Student: The target is a LysR family transcriptional regulator from Neisseria gonorrhoeae.

Target sequence: MSGEILSRIQHKTLHGGFILGNAAQGGIRSVFLQNLTYALICPQSQYSRLTRSLPQSLQECVWIEMSGVSGSRKHLHQFWRSNRLSPKKQILCDYPQTLIDLVAGGIGVAMVQGNKAEAAAKEGAGVAIIESCRHSMPLNFIYAEEYEDNPHVSLLLECVEKVWGVQAVQPPVVSDN

Starting minibinder: MEFIIDPDGLLFFNFKELRKRDSKEARARIEAFIRKLKRMAEEDDDEGEIYEAFIAALKALLERFGAS

The two are predicted to dock like this:
């Protein structure tokens, strides 16, 4: 999530939106929707070598990424930052199947959505999942608290709750009764 | 009414300029943004399911918008 977007919500030039990660702060309501899980896939032939020296073994890998707007980019860059990685070899793909085929062909590694990783790593496909590198980030719907009673924000919240099958949790009330 | 998608593919909104008398314009903006999300879902197969959920929420909003 960009710092500009959060600043615009705090300064009330945006009313709300969807974010990956925790945004619980004063003045902002947050409704958990689902976890988004991403996994690192690698060529099966390289699995033992890569997993023996994690995370440093990943530094010299070719990283295969989607070229457009992508939620996997946020997970990938968070993963690099958390592991102090600065990869220098990257290939951009326009199609997810091309990305998976390049991993199966031994060209590089990639971060993909969890169920796509499971499908890609089926037996005999030449792709393995590095389970210790699996990431999960919460998707939240957020809005500025002062707009909680705005009829359009309220209506959108109802629609979001319905689509995701969730219900907004009321703030806890401390009671001495 | 404004909708923004940030570089991480996340949807943001601003209802500040929305007024009841402007419901035709608001509906048109929601419809245009749904079309944009559909194009993005075609381009980002990894997150296409999430974009379809955004679209479903906006369609539900559109159906109830202006209903009293």
């Amino acid at each position: 999530m960009s710092g500009e977007i959060l600043s615009r919500i705090q300064h009330k030039t945006l009313h709300g939106g969807f974010i990956l990660g925790n945004a619980a702060q004063g003045g902002i309501r947050s409704v958990f929707l689902q976890n988004l899980t991403y996994a690192l896939i690698c060529p099966q032939s390289q699995y033992s070598r890569l997993t023996r020296s994690l995370p440093q073994s990943l530094q010299e890998c070719v990283w295969i990424e989607m070229s457009g707007v992508s939620g996997s980019r946020k997970h990938l860059h968070q993963f690099w930052r958390s592991n102090r990685l600065s990869p220098k070899k990257q290939i951009l793909c326009d199609y997810p199947q091309t990305l998976i085929d390049l991993v199966a062909g031994g060209i590089g590694v990639a971060m993909v959505q969890g169920n796509k990783a499971e499908a890609a790593a089926k037996e005999g496909a030449g792709v393995a999942i590095i389970e210790s590198c699996r990431h999960s980030m919460p998707l939240n719907f957020i809005y500025a608290e002062e707009y909680e009673d705005n009829p359009h924000v309220s209506l959108l919240l109802e629609c979001v709750e319905k689509v995701w099958g969730v219900q907004a949790v009321q703030p806890p009330v401390v009671s001495d009764n | 009414m404004e909708f923004i998608i940030d570089p991480d593919g996340l949807l943001f909104f601003n209802f500040k300029e929305l007024r009841k008398r402007d419901s035709k314009e608001a509906r048109a903006r929601i419809e245009a943004f749904i079309r944009k999300l559909k194009r993005m879902a075609e381009e980002d197969d990894d997150e296409g399911e999430i974009y379809e959920a955004f679209i479903a929420a906006l369609k539900a909003l559109l159906e109830r918008f202006g209903a009293s």

Tutor: Nothing here is measured in a lab; structures and outcomes alike are computed predictions.

Student: With glutamate in place of the binder's Leu10, is predicted binding worse?

Tutor: No, it is far better, and this candidate becomes the parent. Leu10, in the second strand, lies against target Phe18, Ile19 and Leu20. Glutamate keeps the Ile19 contact, hydrogen bonds to Leu20's backbone and forms a salt bridge with target Lys74. Nearby, binder Pro7 and Asp8 gain polar contacts too. An acid probably suits this basic edge of the site.

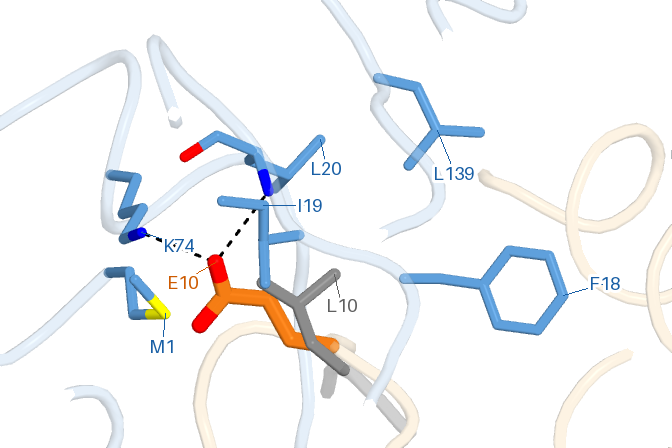
Glutamate in place of Leu10 near target Phe18, Ile19, Leu20 and Lys74, with the old side chain gray, the new orange and target residues blue. Each close-up shows one of several predicted models, with close polar atoms joined by dashes; the discussion ignores those that don't recur across predictions.

Student: Is the target expected to be bound less tightly with glutamate in place of both Asp45 and Ala60, and tyrosine in place of Phe54?

Tutor: No, more tightly, so all three carry forward. Loop residue Glu45 reaches target Lys116, while Glu60, in the second helix, pairs with target Lys162. Tyr54 keeps phenylalanine's contacts with target Phe18 and Trp164. The new salt bridges are plausible contributors, but no substitution is tested alone.

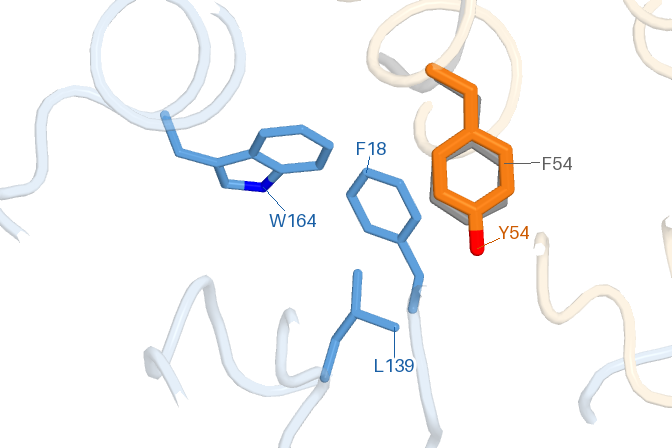
Tyrosine in place of Phe54, with target Phe18, Leu139 and Trp164.

Student: What is the predicted verdict on glutamate in place of Gly9, leucine in place of Phe15 and histidine in place of Tyr51?

Tutor: Much looser, so the parent stays. The binder's Phe15, in a loop, rests on target His152, Val153 and Leu156; leucine only grazes His152. Positions 9 and 51 lose their faint contact with target Val69, and the binder shifts. Losing the ring may matter, though the three effects cannot be separated.

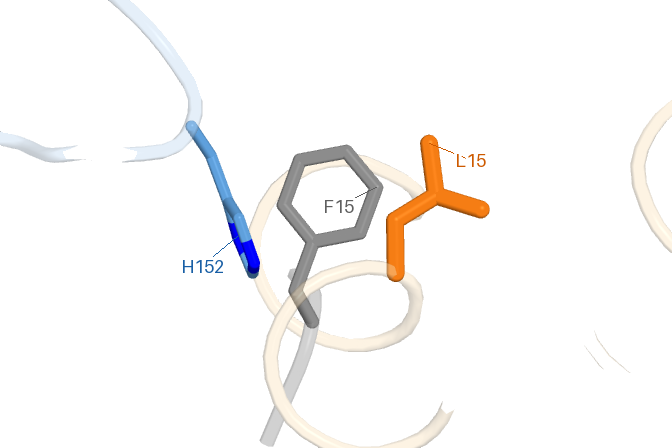
Leucine in place of Phe15 near target His152, with the old binder overlaid on the new pose.

Student: Is lysine in place of Ser23 a good or bad idea for predicted binding?

Tutor: Neither, really. Binding holds about steady, and the parent is kept. This first-helix position makes no lasting target contact with either side chain.

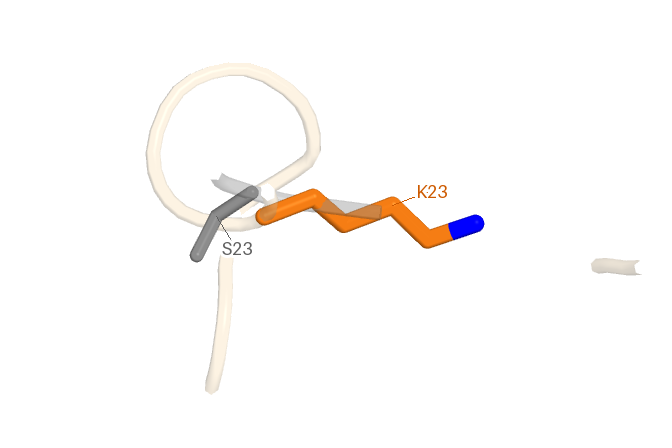
Lysine in place of Ser23, with no target residue close enough to draw.

Student: What consequence is predicted for glycine in place of Leu11, lysine in place of Leu18 and glutamate in place of Asp44?

Tutor: Binding becomes far weaker, and the candidate is dropped. In the parent, Leu11 pairs backbones with target Phe18 and packs against it, Leu18 touches target His152, and Asp44 only skims the target. The candidate has no reliable placement, so I can only suggest that flexible glycine undermines the strand pairing.

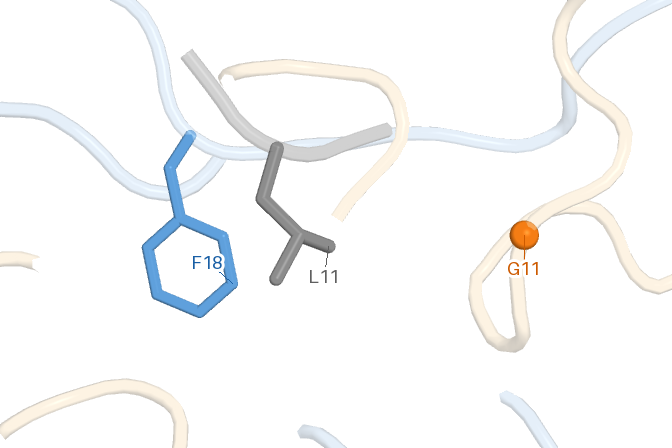
Glycine in place of Leu11 near target Phe18, with the variant overlaid on the earlier pose.

Student: With glycine in place of Ala57, is predicted binding worse than the parent's?

Tutor: Yes, it is worse, so alanine stays. From the second helix, it lightly touches target Cys159, Val160, Val163 and Trp164. Glycine loses touch with Val160 and Trp164, and binder Leu61 leaves target Leu156. The methyl group probably fills a small space while steadying the helix.

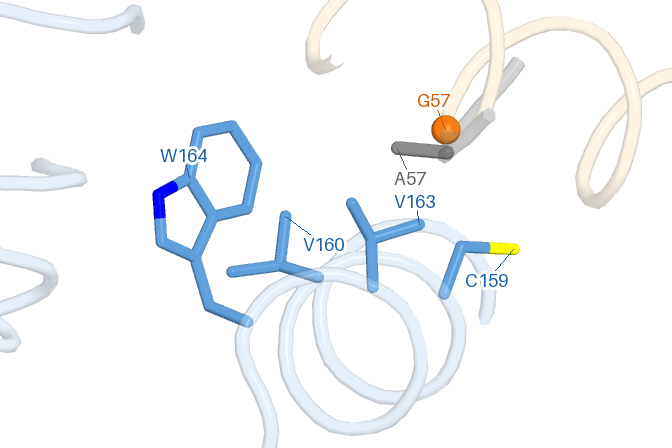
Glycine in place of Ala57, with target Cys159, Val160, Val163 and Trp164.

Student: Should we expect a looser hold with arginine in place of Leu11, glutamate in place of Asp46 and lysine in place of Arg64?

Tutor: Yes, much looser, and none is kept. Arg11 gives up the pairing with target Phe18 for a salt bridge to target Glu4, and the binder shifts. Position 46 moves from target Lys116 to Gly71, while Lys64 preserves the bridge to target Glu158. The broken strand pairing is the likeliest cause.

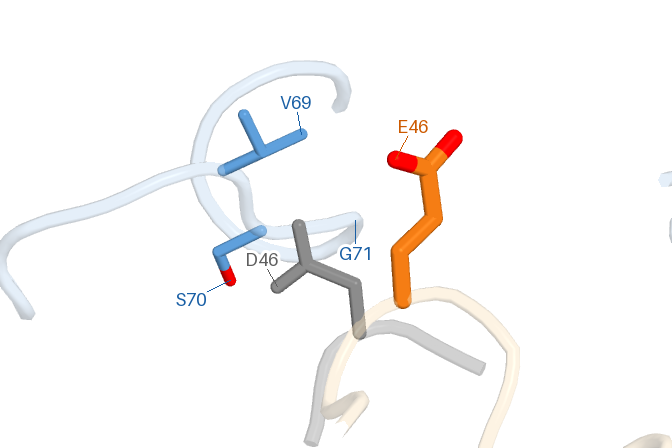
Glutamate in place of Asp46 near target Val69, Ser70 and Gly71, with the old binder overlaid on the new pose.

Student: Glutamine in place of Glu43: is the prediction tighter, looser or the same?

Tutor: About the same, so the parent stands. Glu43, in the first helix, has no steady target contact, and glutamine merely brushes target Pro96. The charge here seems unimportant.

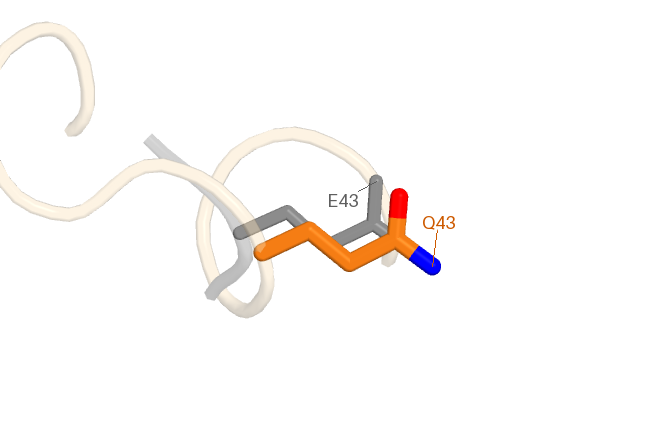
Glutamine in place of Glu43, with no target residue close enough to draw.

Student: Is aspartate in place of Phe12 a good or bad idea, by the predictions?

Tutor: A bad idea; predicted binding drops sharply, and phenylalanine stays. Its ring projects from the second strand onto target Ile5, Leu14 and Gly17. Aspartate holds none of these, and the binder shifts. This single substitution suggests that the greasy patch needs a hydrophobic partner rather than a small, charged one.

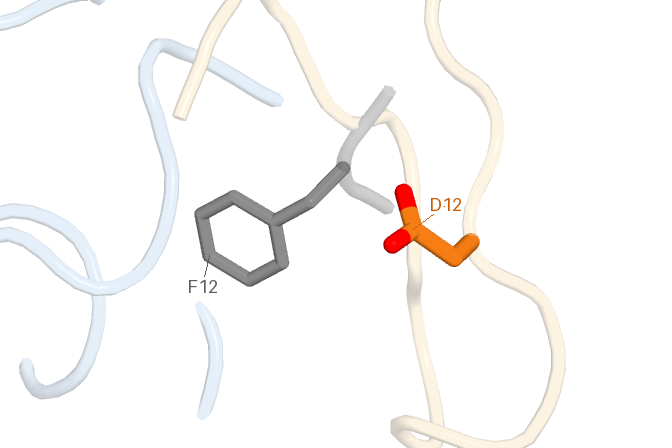
Aspartate in place of Phe12, with the old binder overlaid on the new pose and no target residue close enough to draw.

Student: How is binding expected to respond to aspartate in place of Glu10, tyrosine in place of Phe15 and isoleucine in place of Leu61?

Tutor: It becomes far weaker, so the parent remains. Asp10 retains the bridge to target Lys74, and Ile61 keeps leucine's partners. Tyr15, however, trades target Val153 and Leu156 for His15 and Asn150. Its hydroxyl may fit that hydrophobic spot poorly, though the other substitutions could contribute.

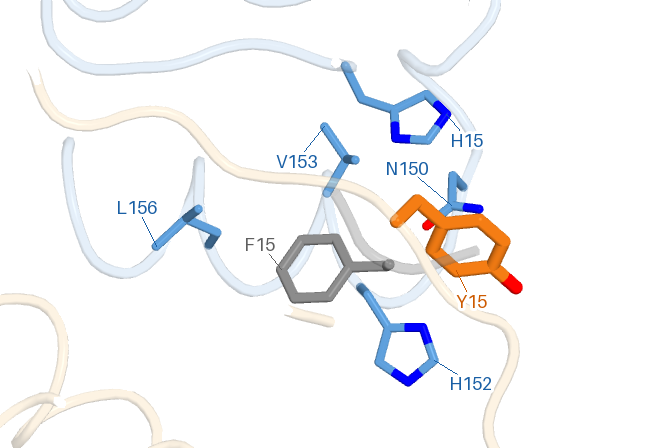
Tyrosine in place of Phe15, with target His15, Asn150, His152, Val153 and Leu156.

Student: With proline in place of Phe12, glutamine in place of Ile50 and arginine in place of Glu60, is predicted binding worse?

Tutor: Yes, far worse, and all are discarded. No dependable bound structure emerges, so the reasons are guesses. Proline removes the ring and suits strands poorly, glutamine puts a polar group where Ile50 meets target Leu36, and arginine could repel target Lys162.

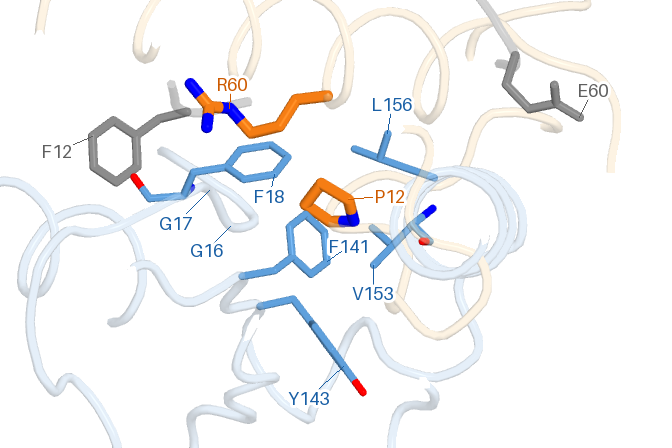
Proline in place of Phe12 and arginine in place of Glu60, overlaid on the earlier pose, with target Gly17, Phe18, Phe141 and Leu156 among those drawn.

Student: Is the modelled grip less tight with glutamine in place of Arg21, lysine in place of Ala53 and phenylalanine in place of Leu58?

Tutor: No, it is tighter, and this becomes the parent. In the second helix, Lys53 keeps alanine's contact with target Trp164, adds Val163 and hydrogen bonds to target Gln34. Phe58 reaches target Phe18 and Leu156, where leucine makes no steady contact. Position 21 stays off the interface. The larger side chains probably fill spare room, though neither is isolated.

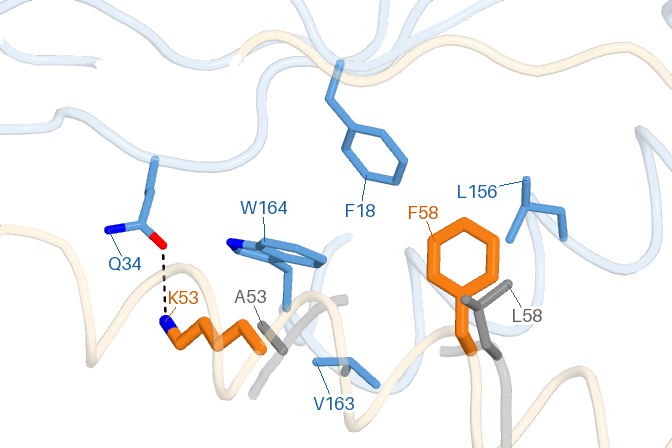
Lysine in place of Ala53 and phenylalanine in place of Leu58, with target Phe18, Gln34, Leu156, Val163 and Trp164.

Student: What is the computed verdict on glutamate in place of Asp46, by itself?

Tutor: About the same, so aspartate stays. It hydrogen bonds to the backbone of target Gln113 and touches Lys116, whereas glutamate just grazes target Tyr38, Ser70 and Ser72. Those loop contacts seem dispensable, which points to the other substitutions in the earlier Arg11 candidate.

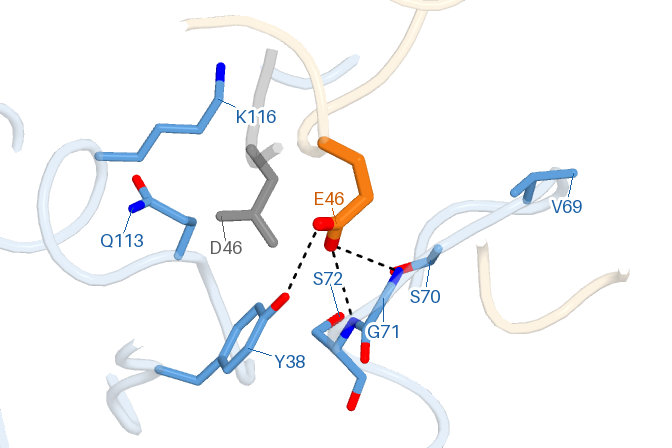
Glutamate in place of Asp46, with target Tyr38, Ser70, Ser72, Gln113 and Lys116.

Student: Aspartate in place of both Glu2 and Glu60, with proline in place of Phe58: good or bad for predicted binding?

Tutor: Bad; it falls steeply, and the parent is retained. The candidate cannot be placed with confidence. Proline removes the ring lying on target Phe18 and Leu156 and probably distorts the helix. The shorter acids might also struggle to reach target Arg8 and Lys162.

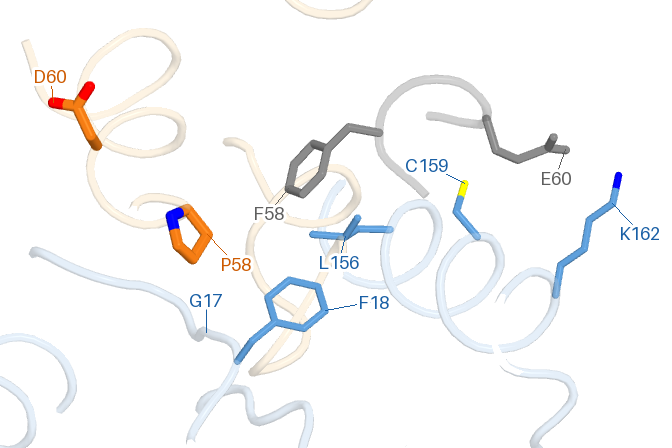
Aspartate in place of Glu60 and proline in place of Phe58, overlaid on the earlier pose, with target Phe18, Leu156 and Lys162.

Student: What is predicted to follow from serine in place of Phe15, alanine in place of Glu49 and glycine in place of Ala57?

Tutor: Binding becomes far weaker, so none carries forward. Ser15 hydrogen bonds to target His15 but abandons the packing on His152, Val153 and Leu156. Ala49 loses a hydrogen bond to target Asn115. Gly57, already unfavorable alone, probably shares the blame.

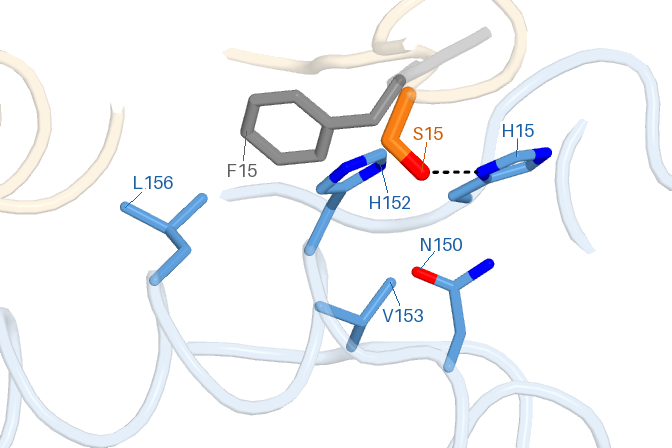
Serine in place of Phe15, with target His15, Asn150, His152, Val153 and Leu156.

Student: Which design is best overall?

Tutor: The current parent, predicted to bind far better than the start. It carries Glu10, Gln21, Glu45, Lys53, Tyr54, Phe58 and Glu60.

Final sequence: MEFIIDPDGELFFNFKELRKQDSKEARARIEAFIRKLKRMAEEDEDEGEIYEKYIAAFKELLERFGAS

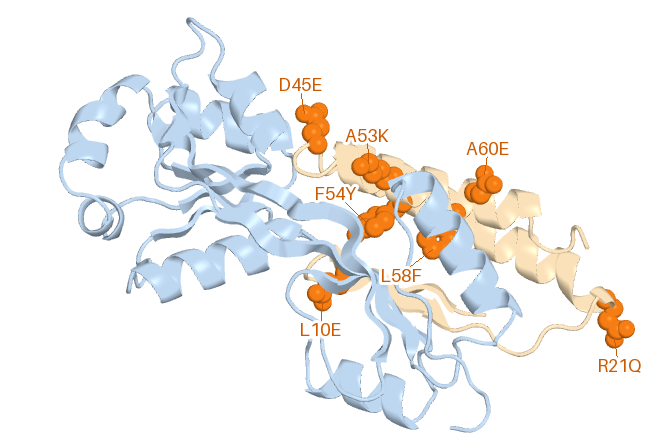
The final complex, with the target pale blue, the binder pale orange and side chains that differ from the start as orange spheres.

Student: So what does this target want from a binder?

Tutor: The predictions favor a strand whose Leu11 and Phe13 pair with the target's backbone from His15 to Phe18. They favor hydrophobic bulk at binder position 12 and phenylalanine at 15, although 15 is only ever changed alongside other positions. The second helix should cover target Phe18, Leu156, Val163 and Trp164, with aromatics at 54 and 58, alanine at 57 and a long lysine at 53.

At the edges, they favor glutamate at binder position 10, facing target Lys74, and probably at 60, facing target Lys162. Binder positions 23, 43 and 46 tolerate the changes tried. Avoid charge at 11 or 12, and glycine or proline within the contacting stretches of strand and helix.